# Reshaping a nanobody against a DUF402 protein

The target was a DUF402 domain-containing protein from Actinomycetes.

Target sequence: MTRWFRTYWDEEDIWFYFEVDADGWVNRQVELRGPDGIPIVAASLTEWQQAQAAGRLSQYEATYGLTAESPVQEWDGYEPHALTAAEFEDVWNRARRHLRSNH

Starting nanobody, numbered sequentially along the chain: QVQLQESGGGLVQAGGSLRLSCAKSGRDTIIKSMGWFRQAPGKEREFVAAIDLPTDSTNYADSVKGRFTILRDKGMNTAYLQMNSLEPEDTAVYYCAASRRLFAPPESYDFWGQGTQVTVSS

Modelled complex:
């Protein structure tokens, strides 16, 4: 069913956090950069679709970023670390507060 | 701003090989995908190959699968396109491109190099 994991991209010092549906598509994505874990992305596919329908897509993407555009079963070369739903939600809420305030 | 500079193009005989390089500079923007595109005279620009940097995932246009390989150096300022078994139909200007998106679809690439000519003679 729905699952959550994080993976680290060492070249840019970014932790990716993913919420993934049963078909492997990313529903929500958070990116934290640097030793202080500064949020740079906290995007939802549902919100993206709503912003597109409302004609506000550029503003949404500038504030919150984008989710991955390929199902995770097509992904290579990464090391997933499983998360609970609660762990993901905590990270999501913190990242959303940060991006909303610093937009 | 991200800057991309291609090199390695040239004239080669059919059946030959070339390796293109793309140097990325500028550090204001986090690039998550790099790709190669090409445009032959009188045709639209077409997708060739892409690599997603966080996952090292690659994908290729059907016309080049098995002949071309996209590569990169870890710590990434450089991507490469290894082109083997070249055919005259591969003649085109080859462009390096980059995107801020994970697994960027071809239409979403934001940054482009100036291109390098590859000519494959019979």
């Amino acid at each position: 069913m729905t699952r959550w994991f994080r993976t680290y991209w060492d070249e840019e010092d970014i932790w990716f956090y993913f919420e993934v549906d049963a078909d492997g598509w990313v529903n929500r994505q958070v990116e934290l950069r640097g030793p202080d874990g500064i949020p740079i992305v906290a995007a939802s596919l549902t919100e993206w679709q709503q912003a597109q329908a409302a004609g506000r897509l550029s503003q949404y993407e500038a504030t919150y970023g984008l989710t991955a555009e390929s199902p995770v079963q097509e992904w290579d070369g990464y090391e997933p670390h499983a998360l609970t739903a609660a762990e993901f939600e905590d990270v999501w809420n913190r990242a959303r507060r940060h991006l909303r305030s610093n937009h | 701003q991200v800057q991309l500079q291609e090199s390695g193009g040239g004239l080669v005989q059919a059946g030959g090989s070339l390796r293109l390089s793309c140097a990325k500079s500028g550090r204001d923007t986090i690039i998550k995908s790099m790709g190669w595109f090409r445009q032959a005279p009188g045709k639209e620009r077409e997708f060739v190959a892409a690599i997603d940097l966080p996952t090292d995932s690659t994908n290729y246009a059907d016309s080049v699968k098995g002949r071309f390989t996209i590569l990169r150096d870890k710590g990434m300022n450089t991507a490469y396109l290894q082109m083997n078994s070249l055919e005259p139909e591969d003649t085109a200007v080859y462009y390096c491109a980059a995107s801020r998106r994970l697994f960027a679809p071809p239409e979403s690439y934001d940054f482009w190099g100036q291109g390098t000519q590859v000519t494959v003679s019979s």

All structures and binding effects here are model predictions, and experiments might show something different.

## CDR2 and the target's aromatic residues

The first trial made L53A in the nanobody's CDR2, and predicted affinity was lower than for the starting design. Leucine had only grazed target W9 and E11. Alanine settled against W9, but binder I30 lost target E12 and binder K32 lost W9. Those losses may have outweighed a new hydrogen bond from binder S57 to target D76. The starting design remained the incumbent, the best design so far.

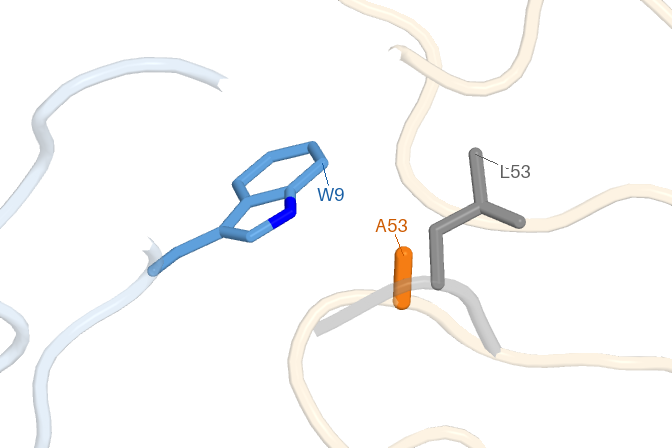
L53A beside target W9, with the old side chain in gray, the new one in orange and the target in blue. These views use one predicted model apiece and draw its polar contacts as dashes; the discussion ignores those that don't recur across predictions.

Next came T55P in CDR2 with F103Y in CDR3, a pair predicted to bind far more weakly. Binder T55 had made a backbone hydrogen bond with target G77, while F103 lay against target S70 and W75. Proline restricts the backbone and lacks an amide hydrogen, and tyrosine adds a hydroxyl that needs room. Either could have interfered, but the variant could not be placed reliably on the target.

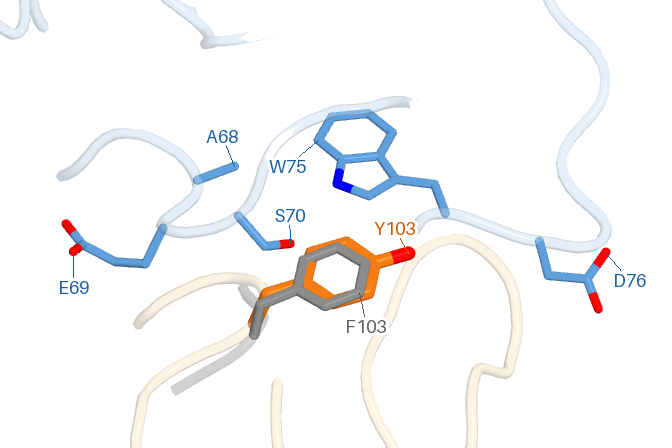
F103Y with target A68, E69, S70, W75 and D76.

Combining P54N in CDR2 with L102Y in CDR3 gave much lower predicted affinity. P54 had rested on target W9 and F16, and L102 on target F16, F18 and A68. A polar amide or a bulkier ring may fit this greasy surface poorly, though no trustworthy model of the complex emerged to show it.

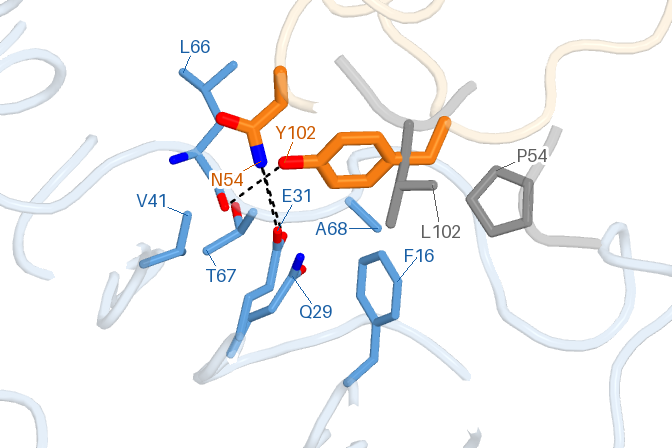
L102Y and P54N, with target residues including F16, Q29, E31 and A68.

## CDR3 beside target E69

The CDR3 substitution P105L was predicted to improve binding. Leucine kept proline's contact with target E69 and added a hydrogen bond to it through the backbone, and binder S108 gained a hydrogen bond to E69 too. Replacing proline frees a backbone NH, a good partner for a carboxylate, which probably contributed. This design became the incumbent.

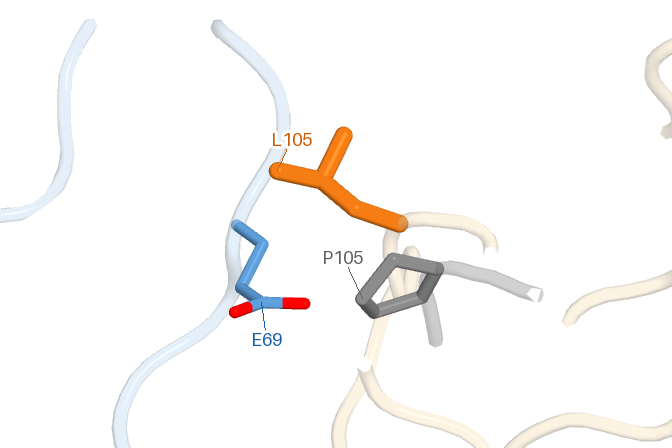
P105L next to target E69.

With S108I, further along CDR3, the nanobody was predicted to bind more weakly. Serine's hydrogen bond to target E69 disappeared, and isoleucine only brushed that residue. A hydrocarbon side chain has no donor to offer the acid, a likely reason for the decline.

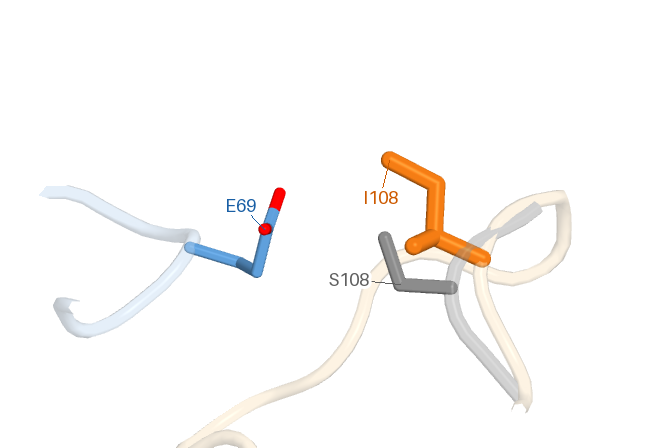
S108I next to target E69.

## In and around CDR1 and CDR2

Predicted affinity was higher with D56N in CDR2. Neither residue held a lasting contact with the target, so contacts did not explain the gain. Removing a negative charge might ease repulsion from a target site rich in aspartate and glutamate. D56N joined P105L in the incumbent.

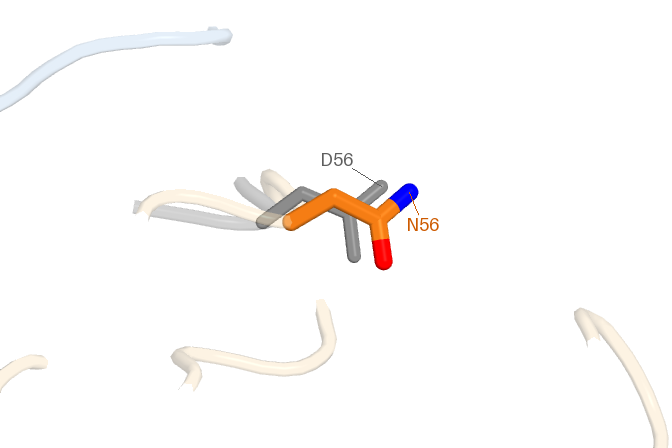
D56N, with no target residue near enough to be drawn.

The CDR2 pair P54F and S57N left predicted affinity about the same. Phenylalanine kept proline's contacts with target W9 and F16 and also reached T7 and Y78, while N57 added a hydrogen bond to the backbone of target D76. Meanwhile, binder T55 lost target Y78, and binder F103 lost a backbone hydrogen bond with target S70. Gains and losses may have cancelled, and the incumbent stayed.

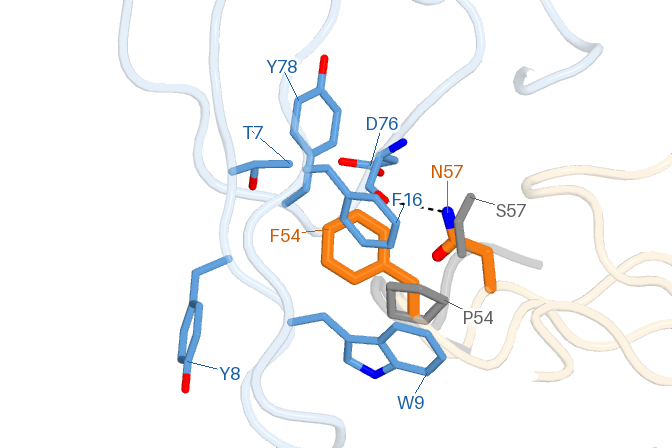
P54F and S57N among target T7, Y8, W9, F16, D76 and Y78.

S33A in CDR1 and D52N in CDR2 were together predicted to improve binding. Neither position engaged the target steadily before or after, although binder L102 traded target F16 for W75. Another negative charge was gone, which fits the idea of reduced repulsion, but the trial could not separate the two substitutions. Both were carried into the incumbent.

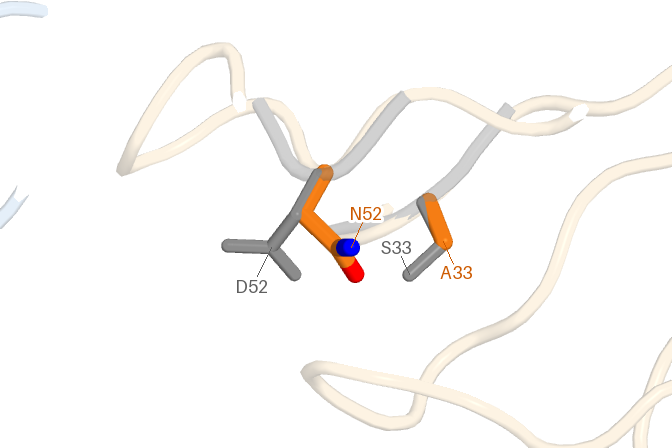
S33A and D52N, with no target residue within drawing range.

Shortening a CDR1 side chain with I30V made no real difference to predicted binding. Isoleucine had touched target W9, I14 and R33, whereas valine reached only W9. The contacts with I14 and R33 therefore seemed to contribute little. The incumbent kept I30.

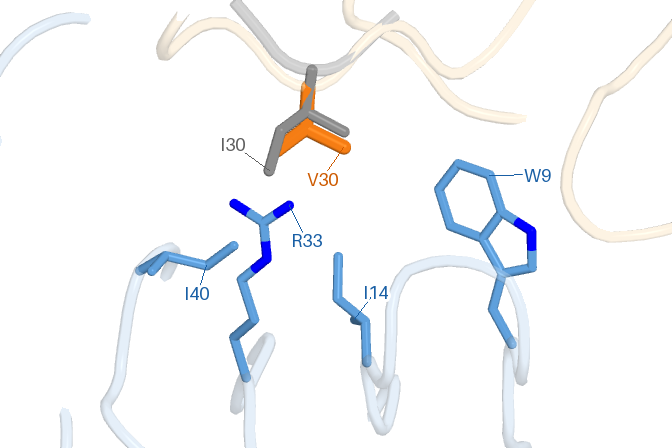
I30V with target W9, I14, R33 and I40.

## The surface around target F16

L102D in CDR3 was predicted to impair binding. Leucine had nestled against target A68 and W75. Aspartate kept A68 and the backbone hydrogen bond with target E69, touched target F16 and even hydrogen-bonded to target Q29. However, it lost W75 and sat close to target E31. Placing a charge among nonpolar residues and beside another acid probably cost more than the new bond returned.

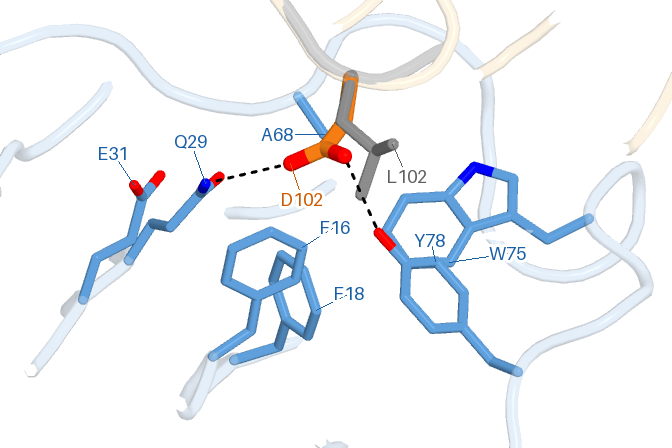
L102D among target F16, F18, Q29, E31, A68, W75 and Y78.

Tried alone, P54F was predicted to bind about as tightly as the incumbent. The ring again extended this CDR2 position's reach from target W9 and F16 to T7 and Y78. Among other shifts, binder S57 lost its hydrogen bond to target D76, and K74 in the nanobody framework lost its salt bridge with target D10. The larger footprint apparently came at a price elsewhere, and proline was retained.

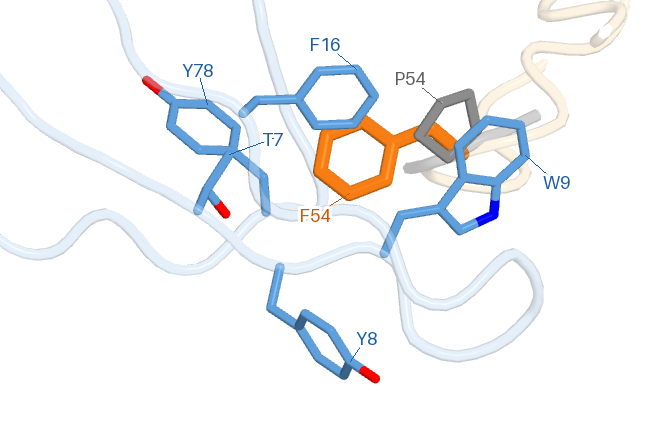
P54F with target T7, Y8, W9, F16 and Y78.

Predicted affinity was far lower when P54H in CDR2 was paired with A104R in CDR3. Histidine still lay against target W9 and F16. Alanine had skimmed target E69, and arginine found no stable partner. Elsewhere, binder R101 took over R100's salt bridge with target E61 and lost its hydrogen bond to the backbone of target T67, while binder S57 lost its bond to target D76. Neither substitution could be blamed alone, but adding positive charge was evidently no guarantee of a gain.

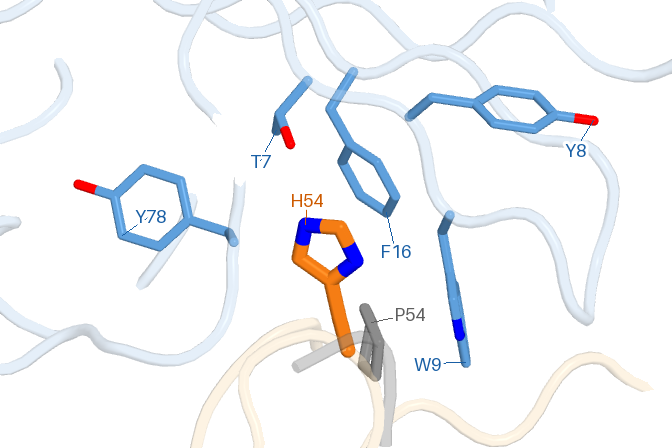
P54H with target T7, Y8, W9, F16 and Y78.

## The target's L66 to S70 loop and W9

The CDR3 substitutions R101K and S108T were jointly predicted to impair binding. Lysine preserved arginine's salt bridge with target E69 and its contact with L66, but not its hydrogen bond to the backbone of target T67. Threonine, like serine, hydrogen-bonded to E69. The loss of arginine's broad, multi-donor head is a plausible cause, though threonine's extra bulk could also have mattered.

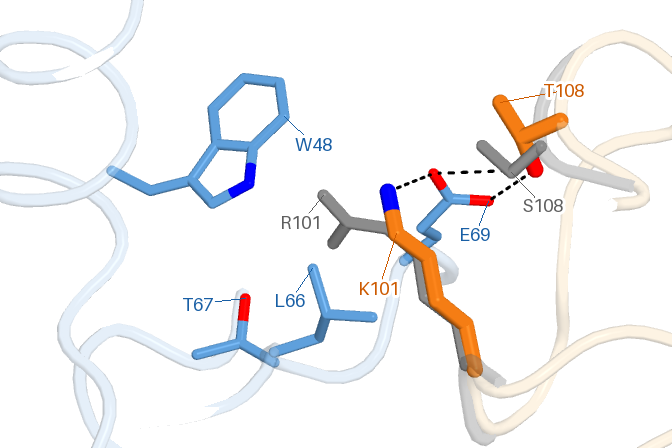
R101K and S108T with target W48, L66, T67 and E69.

Back in CDR2, L53I left predicted affinity essentially unchanged and was not adopted. Isoleucine leaned on target W9 as leucine did in the incumbent, although binder K74 lost its salt bridge with target D10. Set beside the alanine trial, this suggested that nonpolar bulk mattered more here than the exact branching.

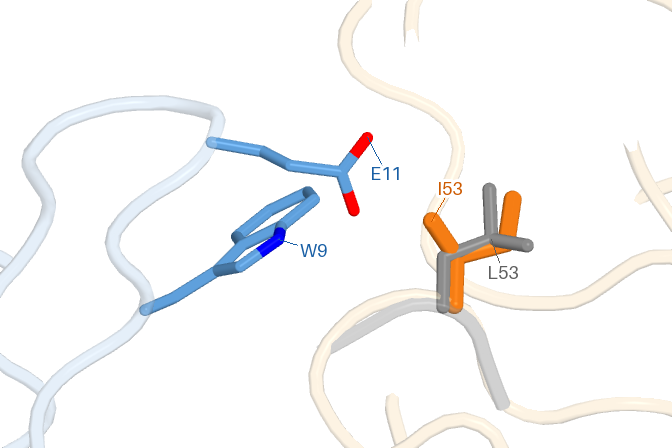
L53I beside target W9 and E11.

A design carrying A104H and L105S in CDR3 was predicted to bind much more weakly. Histidine, like alanine, hardly met target E69. Serine kept the backbone hydrogen bond to E69 but gave up leucine's side-chain packing. Binder S108 also lost its bond to E69, and binder R101 exchanged its bond to target T67 for a salt bridge with E61. A free backbone NH at position 105 thus seemed insufficient to hold this network together, although either substitution could have disturbed it.

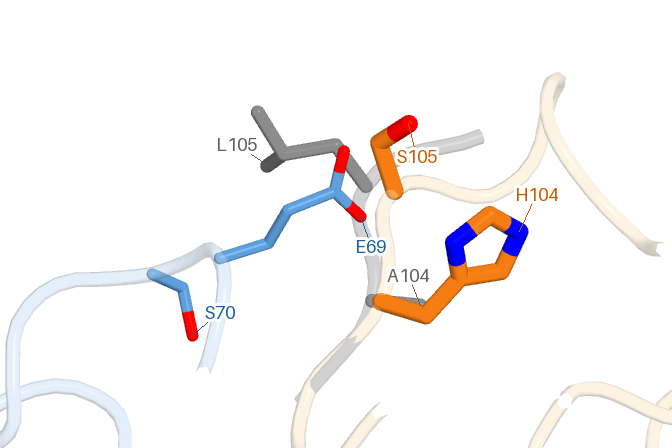
L105S and A104H near target E69 and S70.

L53M in CDR2 with R101Y in CDR3 gave lower predicted affinity. Methionine maintained the contact with target W9. Tyrosine stayed against target L66 and E69, reached W48 and hydrogen-bonded to E61, but arginine's salt bridge with E69 and its bond to T67 were gone. Both replacements of R101 lost that T67 bond, which hints at its value, though neither was tested alone.

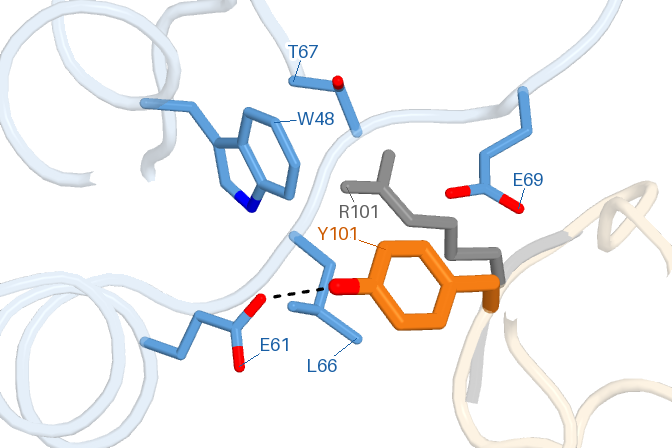
R101Y among target W48, E61, L66, T67 and E69.

S108D in CDR3 was predicted to impair binding. Serine's hydrogen bond to target E69 gave way to a carboxylate pressed against that same acid, and binder L105 lost its backbone bond to E69. Repulsion likely compounded the loss of a donor already seen with isoleucine.

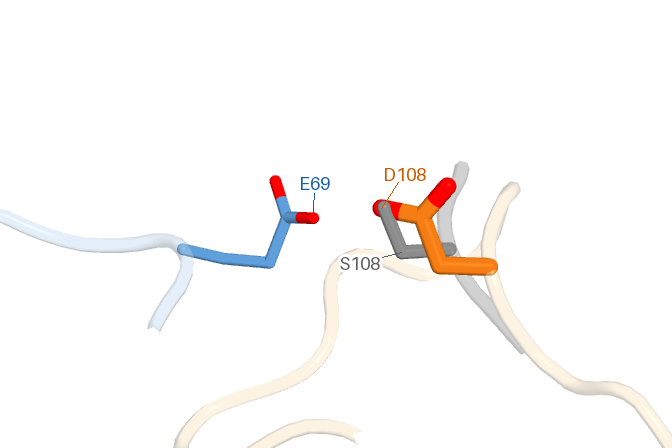
S108D next to target E69.

## The whole interface

The best design overall carried S33A, D52N, D56N and P105L. It was predicted to bind far more tightly than the starting nanobody, and its interface was modelled with confidence.

Final sequence: QVQLQESGGGLVQAGGSLRLSCAKSGRDTIIKAMGWFRQAPGKEREFVAAINLPTNSTNYADSVKGRFTILRDKGMNTAYLQMNSLEPEDTAVYYCAASRRLFALPESYDFWGQGTQVTVSS

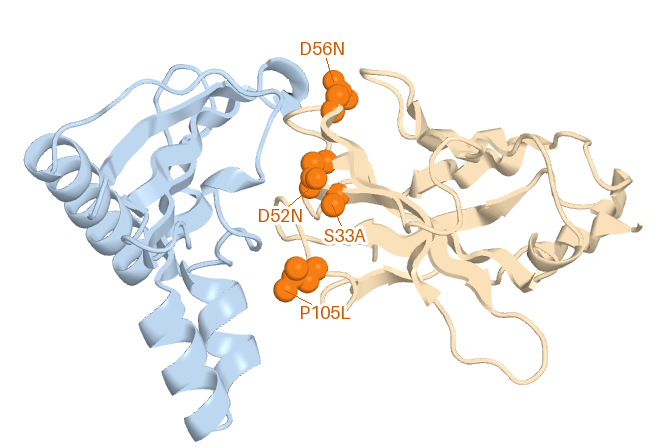
The final complex, with the target in pale blue, the nanobody in pale orange and the side chains that differ from the start as orange spheres.

The predictions favored a CDR3 that surrounds target E69 with complementary partners. On the binder, that meant arginine at 101 for a salt bridge and a bond to target T67, leucine at 105 for packing and a free backbone NH, and a small hydrogen-bond donor at 108. Nonpolar binder residues covered the target's aromatics, with L102 and F103 against W75, and I30, L53 and P54 around W9. The latter group had some latitude, tolerating valine at 30, isoleucine at 53 or phenylalanine at 54.

Binder K32, R72, K74 and R100 paired with target E31, E11, D10 and E61, respectively. In keeping with this acidic surface, the predictions preferred neutral asparagine to aspartate at binder position 56, and at 52 when accompanied by S33A. They argued against acids at 102 or 108, isoleucine at 108 and alanine at 53. On the weaker evidence of paired substitutions, they also discouraged replacing R101, enlarging A104, and combining T55P with F103Y or P54N with L102Y.